Mutating a minibinder against a Rhodococcus regulator

The target is a helix-turn-helix transcriptional regulator from Rhodococcus.

Target sequence: MAADNIRMTPAVQAVLTLLLRHPEKEIYGYRVMDALGYSSGKTYRILARLTGANWLVRHDPGVDSVSGKPRVTYSIAPAARTTIKAALADARERERRGSRFRAHGPRLPPSIE

Starting binder sequence: PLSPRRLREAREARRQVEELVRRGRLSPAERRFAEKSARDLMRPDASEEAFQGGLQFIDELQQ

The two are predicted to dock like this:
Amino acid sequence: MAADNIRMTPAVQAVLTLLLRHPEKEIYGYRVMDALGYSSGKTYRILARLTGANWLVRHDPGVDSVSGKPRVTYSIAPAARTTIKAALADARERERRGSRFRAHGPRLPPSIE
Amino acid sequence: PLSPRRLREAREARRQVEELVRRGRLSPAERRFAEKSARDLMRPDASEEAFQGGLQFIDELQQ
């Protein structure tokens, strides 16, 4: 299937930034949730969307788990690493442009292009 | 109001969280997250993805 662009909301960026600190490491979904202070619904919706886009690999328990405890973990998909880094860089550049618009906002109408 | 399926699944998840708490299997932080997730599953406005995410979190705690 053709890969969809992931919407790079601040929450998605935070998850990916966290995981890229150790891109080969399998981490528990709970640890992502705890580190970011997000609800389980919010965290696991993001993990599911990123896994569905093949940006993450979900390692299910009981079949090929190597971590020992607990069994379900997530890691950055090696094939997606470059795409993820490019998406983060693009999102950060768009935020810089947005803050320049905020600096000029008082005299100009809030037109979005 | 919750659908019968969601109500059944949310009640089962609550029982699972109560059992994990009773057996001393959760850190204080894990307990707070698990209890909040069990309450959030009772909210009728969650998307199906968010509902399944809450169930998945609780399921992963049982390992």

Nothing here has been measured at the bench; the structures and the effects on binding are all a model's predictions.

The first trial is A50->D, in the binder's third helix, where the alanine rests against the target's G41. What would you expect this mutation to do to the strength of binding, if anything? Strengthen it greatly, the model predicts. The aspartate stays against G41 and also reaches the target's R45, forming a salt bridge. The likely reason for the gain is that a short polar side chain can engage the arginine as a methyl group cannot. This variant becomes the incumbent, the best design so far and the one on which the next mutation is made.

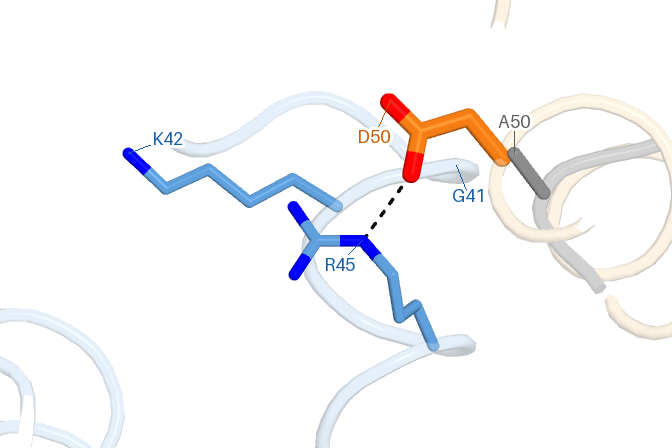
A50->D, with the old side chain in gray, the new one in orange and the target's G41, K42 and R45 in blue. The close-ups each come from a single predicted structure, whose polar contacts are dashed; only those that persist from model to model count as bonds in the text.

R32->V replaces an arginine in the binder's second helix that has no lasting contact with the target. Does it favour binding or disfavour it? Neither, it seems from the prediction. The valine finds no steady partner either, which probably explains why so different a side chain matters so little. The incumbent keeps R32.

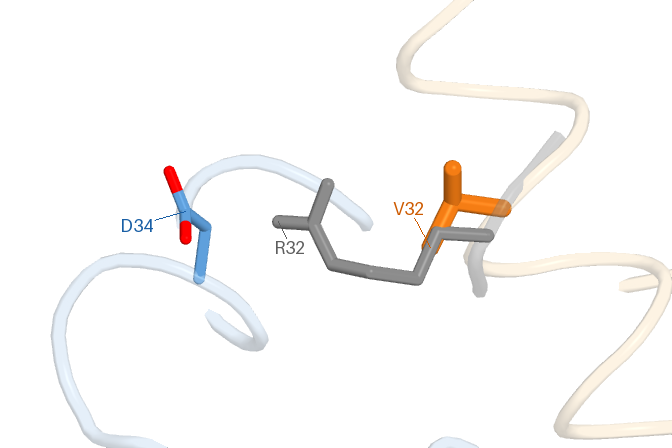
R32->V, shown with the target's D34.

E60->D shortens an acidic side chain in the binder's third helix. The glutamate hydrogen-bonds to the target's Y44 and Y74, lies against Y44 and V72, and forms a salt bridge with R58. Can you tell whether the mutation damages the interface? Yes, predicted binding suffers badly. The aspartate keeps the contacts with R58 and V72 but loses the tyrosines, and the binder's Q56 also loses its hydrogen bond to Y74. Charge alone is apparently not enough here: one methylene shorter, the carboxylate seems unable to reach the tyrosine hydroxyls.

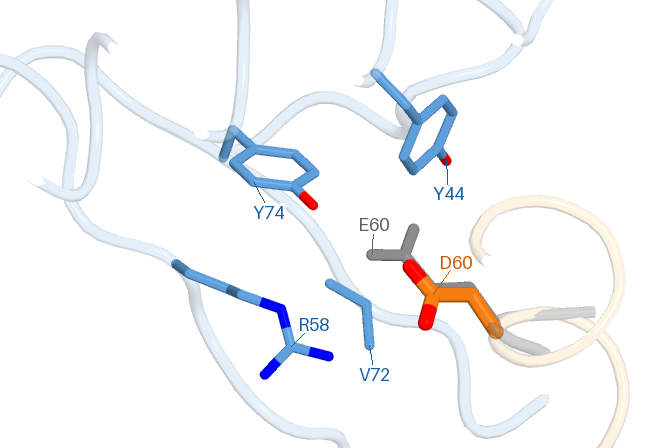
E60->D among the target's Y44, R58, V72 and Y74.

D50->W puts tryptophan where the binder's aspartate touches the target's G41 and pairs with R45. Is binding tightened or loosened? Loosened a great deal, by the look of the model. The tryptophan still meets G41, but the salt bridge is gone, as is the one between the binder's E49 and the target's R49. A bulky ring probably makes a poor partner for R45 at this spot, and it may unsettle its neighbour too. D50 stays.

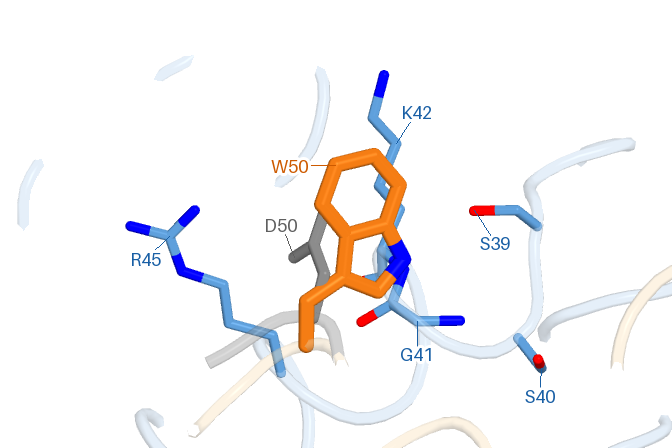
D50->W beside the target's S39, S40, G41, K42 and R45.

G54->Q adds a side chain in the binder's third helix, where glycine only grazes the target's S40 and G41. What, if anything, should that do to binding? Weaken it sharply, according to the prediction. The glutamine makes no more contact with those residues than the glycine does, so the contacts do not explain the drop. One possibility is that a flexible polar chain takes up room at the interface without forming a bond to pay for it.

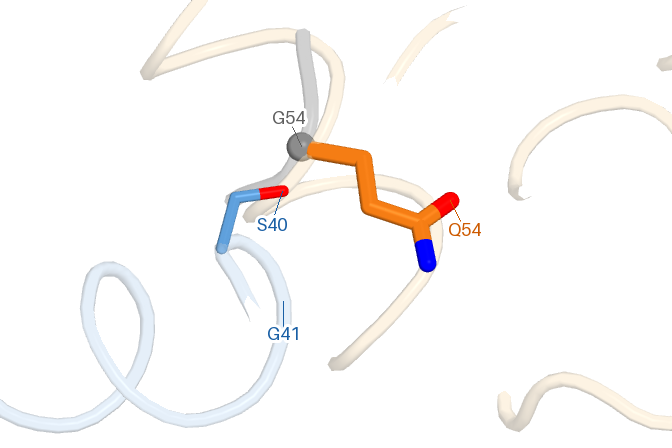
G54->Q next to the target's S40 and G41.

A29->K changes an alanine in the binder's second helix that makes no regular contact with the target. Is binding favoured or disfavoured? Favoured, the model says. The lysine extends to the target's D34, lying against it and forming a salt bridge. Its length and positive charge appear to recruit an acidic residue that alanine cannot reach, so a position that touches nothing can still be close enough to be useful. The incumbent now carries K29 along with D50.

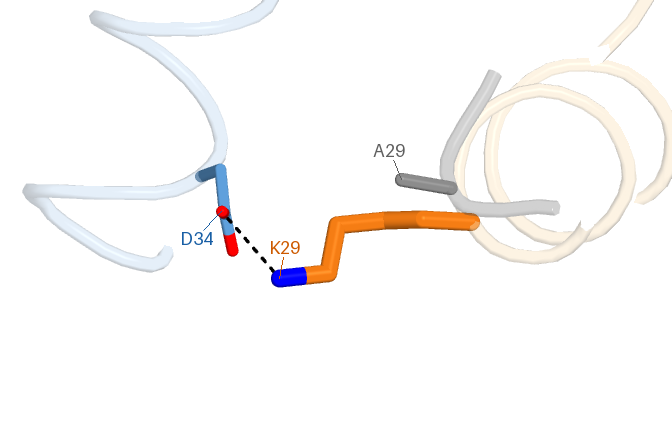
A29->K, shown with the target's D34.

S37->R, also in the binder's second helix, replaces a serine that hydrogen-bonds to the target's S40. Would you say this harms the interface? Yes, modelled binding suffers severely. The arginine still bonds to S40 and also touches the target's M33, but contacts shift elsewhere. The binder's K29 no longer lies snugly against D34, its D50 leaves G41 and bonds to S39, and its E49 meets G41 and trades R49 for R45 as a salt-bridge partner. This suggests that making room for the arginine pushes the binder into a poorer seat on the target.

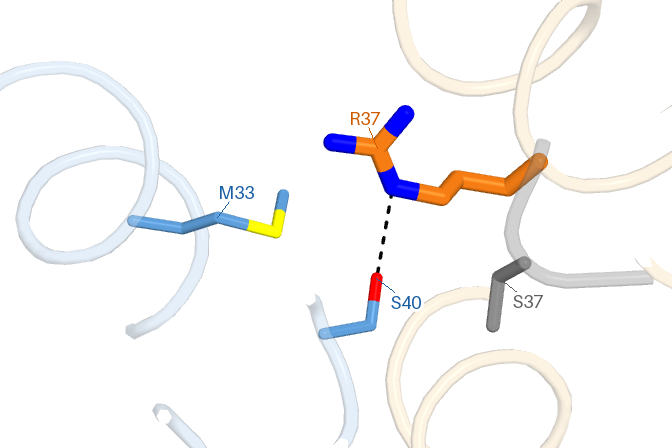
S37->R beside the target's M33 and S40.

G54->Y sets a large aromatic ring where the binder's glycine just brushes the target's S40 and G41. Does the grip tighten or loosen? It is predicted to loosen greatly. The model cannot place this variant on the target with any certainty, so there are no new contacts to trust. Tyrosine may simply be too large for the space, though that remains a guess.

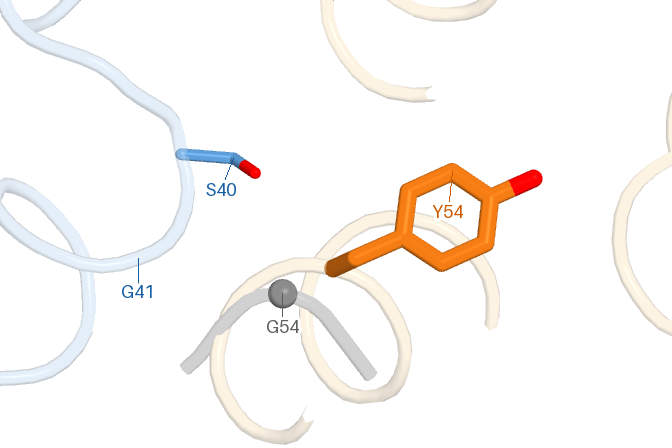
G54->Y, shown with the target's S40 and G41.

G54->H gives the same binder glycine, with its faint touch on the target's S40 and G41, an imidazole side chain. What do you expect that to do to binding? Strengthen it, in the model's estimate. The histidine hydrogen-bonds to S40 and to the backbone of G41, and it sits against G41. Farther away, the binder's Q63 comes against the target's R71, while the backbone of the binder's R25 loses its hydrogen bond to that arginine. A compact ring with polar nitrogens seems to fit and bond where glutamine and tyrosine do not. H54 joins K29 and D50 in the incumbent.

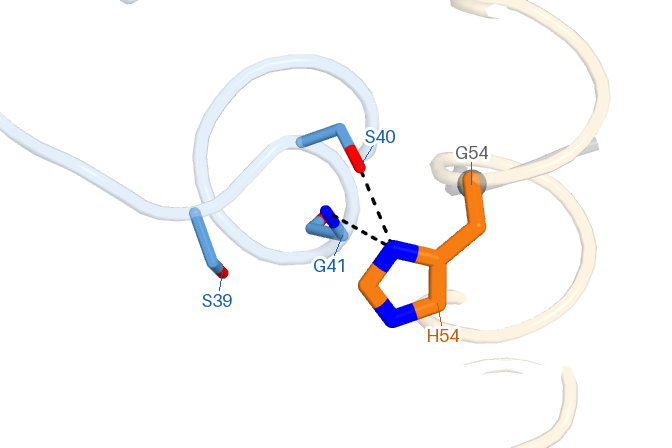
G54->H next to the target's S39, S40 and G41.

H54->K exchanges that binder histidine, bonded to the target's S40 and G41, for lysine. Does the exchange work for binding or against it? Strongly against it, as computed. The hydrogen bonds vanish, and the lysine merely skims both residues. Like glutamine, it can donate hydrogen bonds in principle, so histidine's advantage probably lies in how its rigid ring positions the nitrogens. H54 is retained.

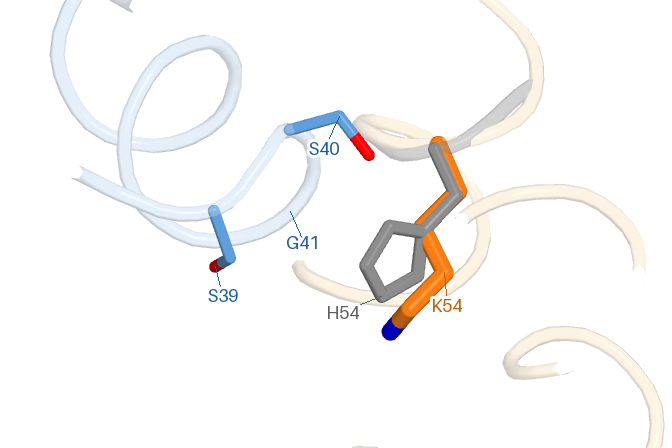
H54->K beside the target's S39, S40 and G41.

E60->V puts a small hydrophobic residue in place of the binder's glutamate, which in this incumbent bonds to the target's Y44 and Y74 and nestles against them and V72. Can you say whether the interface is damaged? Yes, binding is expected to suffer. The valine touches only V72. The backbones of the binder's R25 and L61 gain hydrogen bonds to the target's R71 as Q63 loses its contact there, but these apparently do not make up for losing the tyrosines.

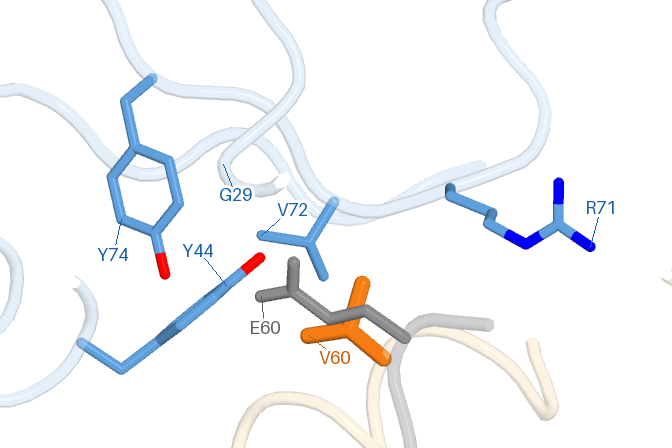
E60->V among the target's G29, Y44, R71, V72 and Y74.

F57->Q alters a phenylalanine in the binder's third helix that presses against the target's Y30, M33, S40 and Y44. Is binding tighter or looser for it? Much looser, by the look of the prediction. The glutamine keeps only Y44. The binder's H54 also slips from its close fit against G41, its Q63 leaves R71, and its K29 comes near the like charge of the target's R31. New links from the binder's R25 backbone and E49 to the target's R71 and R45, respectively, do not compensate. The phenyl ring probably anchors the binder on a largely hydrophobic patch that an amide covers poorly.

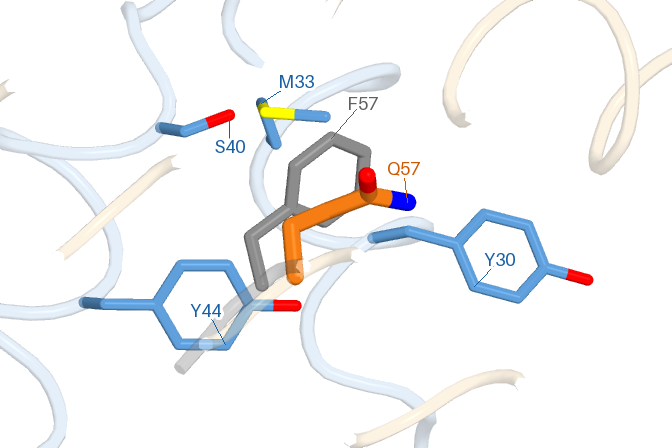
F57->Q among the target's Y30, M33, S40 and Y44.

S37->T adds a methyl group to the binder serine that hydrogen-bonds to the target's S40. What effect on binding would you expect, if any? Probably none, as the two variants come out about level in the model. Threonine makes the same hydrogen bond. Taken with the arginine result, this suggests that the position suits a small hydroxyl-bearing residue and has room for a little extra bulk, but not a lot. The incumbent keeps S37.

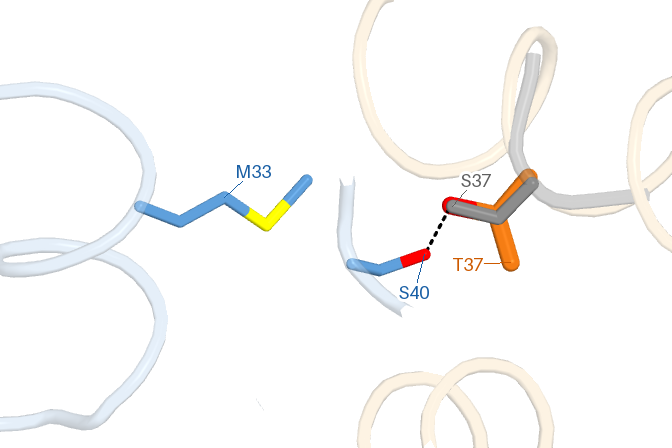
S37->T beside the target's M33 and S40.

E49->N changes a glutamate in the binder's third helix that lies along the target's R45 and forms a salt bridge with the target's R49. Does this favour binding or disfavour it? Disfavours it, the model predicts. The asparagine still touches R45, but the salt bridge is lost. Being shorter and neutral, it presumably has less to offer this positively charged stretch of the target's helix.

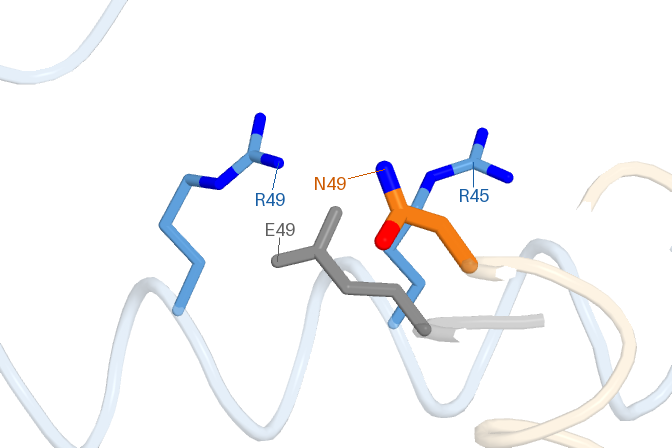
E49->N, shown with the target's R45 and R49.

E60->N substitutes an amide for the binder carboxylate that bonds to the target's Y44 and Y74, on a side chain that also touches V72. Would you judge the interface to be harmed? Yes, computed binding declines. Only the contact with V72 survives. Asparagine can form hydrogen bonds, but it is as short as aspartate. Aspartate, valine and asparagine all lose the tyrosines, which points to glutamate's reach as the feature that matters.

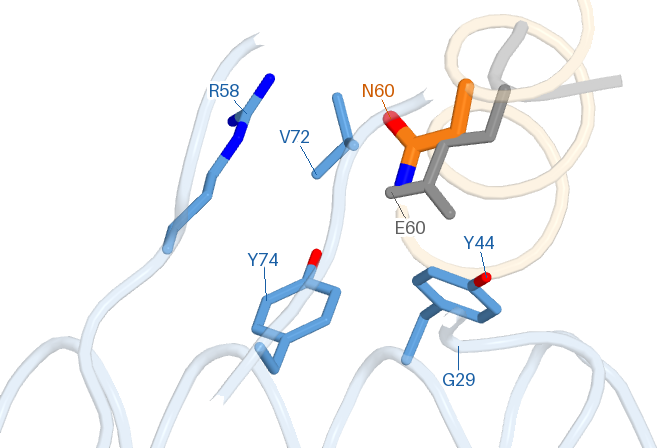
E60->N among the target's G29, Y44, R58, V72 and Y74.

E49->W brings a broad aromatic face to where the binder's glutamate touches the target's R45 and pairs with R49. Is the hold on the target tightened or loosened? Loosened, going by the prediction. The tryptophan lies against R45 and makes no link to R49. Aromatic rings can stack well with arginine, but here that contact does not seem to replace the salt bridge, the same one that asparagine loses. E49 stays.

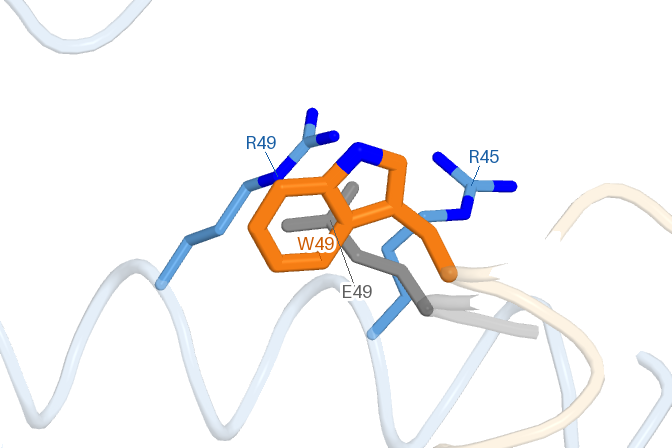
E49->W next to the target's R45 and R49.

D50->S removes the charge from the binder aspartate that rests on the target's G41 and forms a salt bridge with R45. What do you suppose happens to the strength of binding? Probably nothing much, the model indicates. The serine stays against G41 and hydrogen-bonds to R45. So a full negative charge appears dispensable here, provided a small side chain makes a polar bond to the arginine. With no clear gain from serine, the incumbent keeps D50.

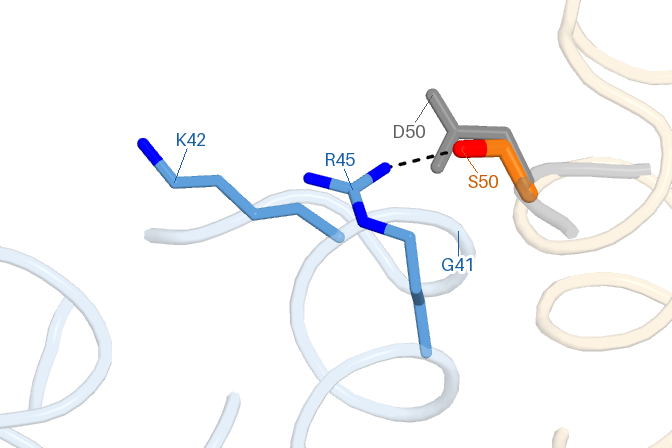
D50->S beside the target's G41, K42 and R45.

D50->L replaces the same binder aspartate, in contact with the target's G41 and R45, with a branched hydrocarbon. Is binding helped or hindered? Greatly hindered, as modelled. The leucine touches the target's G41 and K42 but forms no bond with R45. Alanine, tryptophan and leucine all lack that bond and fare far worse than aspartate, whereas serine has it and keeps pace, so the polar link is probably what counts.

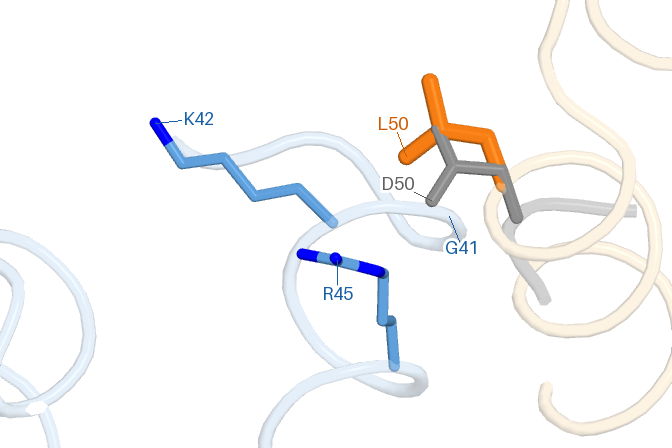
D50->L, shown with the target's G41, K42 and R45.

The best design overall is A29->K/A50->D/G54->H. It is predicted to bind far better than the starting binder, and its interface is modelled with confidence.

Final binder sequence: PLSPRRLREAREARRQVEELVRRGRLSPKERRFAEKSARDLMRPDASEEDFQGHLQFIDELQQ

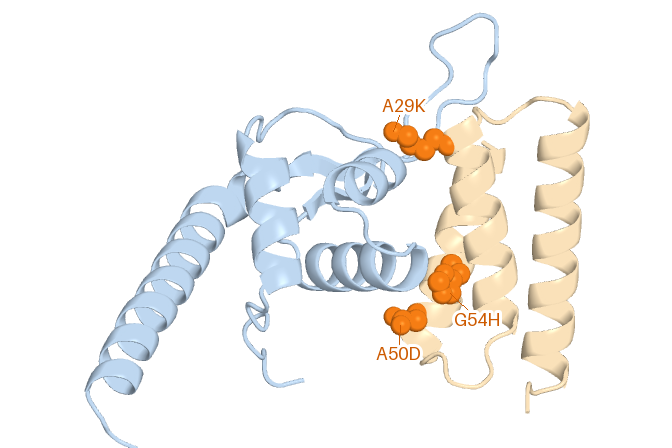
The whole final complex, with the target in pale blue, the binder in pale orange and the side chains that differ from the start, K29, D50 and H54, as orange spheres.

What, then, does this target want from a binder? The predictions favour an interface carried largely by the binder's third helix. They favour phenylalanine at 57, covering the target's Y30, M33 and Y44, and glutamate at 60, long enough to bond to the target's Y44 and Y74. At 54 they prefer histidine, bonded to the target's S40 and G41 backbone. For the target's arginines, they prefer glutamate at binder position 49 to pair with R49, and aspartate or serine at 50 to engage R45.

On the binder's second helix, the predictions favour lysine at 29 for the target's D34, and serine or threonine at 37 for its S40, while position 32 accepts valine as readily as arginine. The binder's E30, F33, Q56 and Q63 also touch the target, but no trial tests their contribution. The predictions argue against shortening 60, replacing the ring at 57 with an amide, removing the acid at 49, placing a hydrophobic residue at 50 or arginine at 37, and putting glutamine, lysine or tyrosine at 54.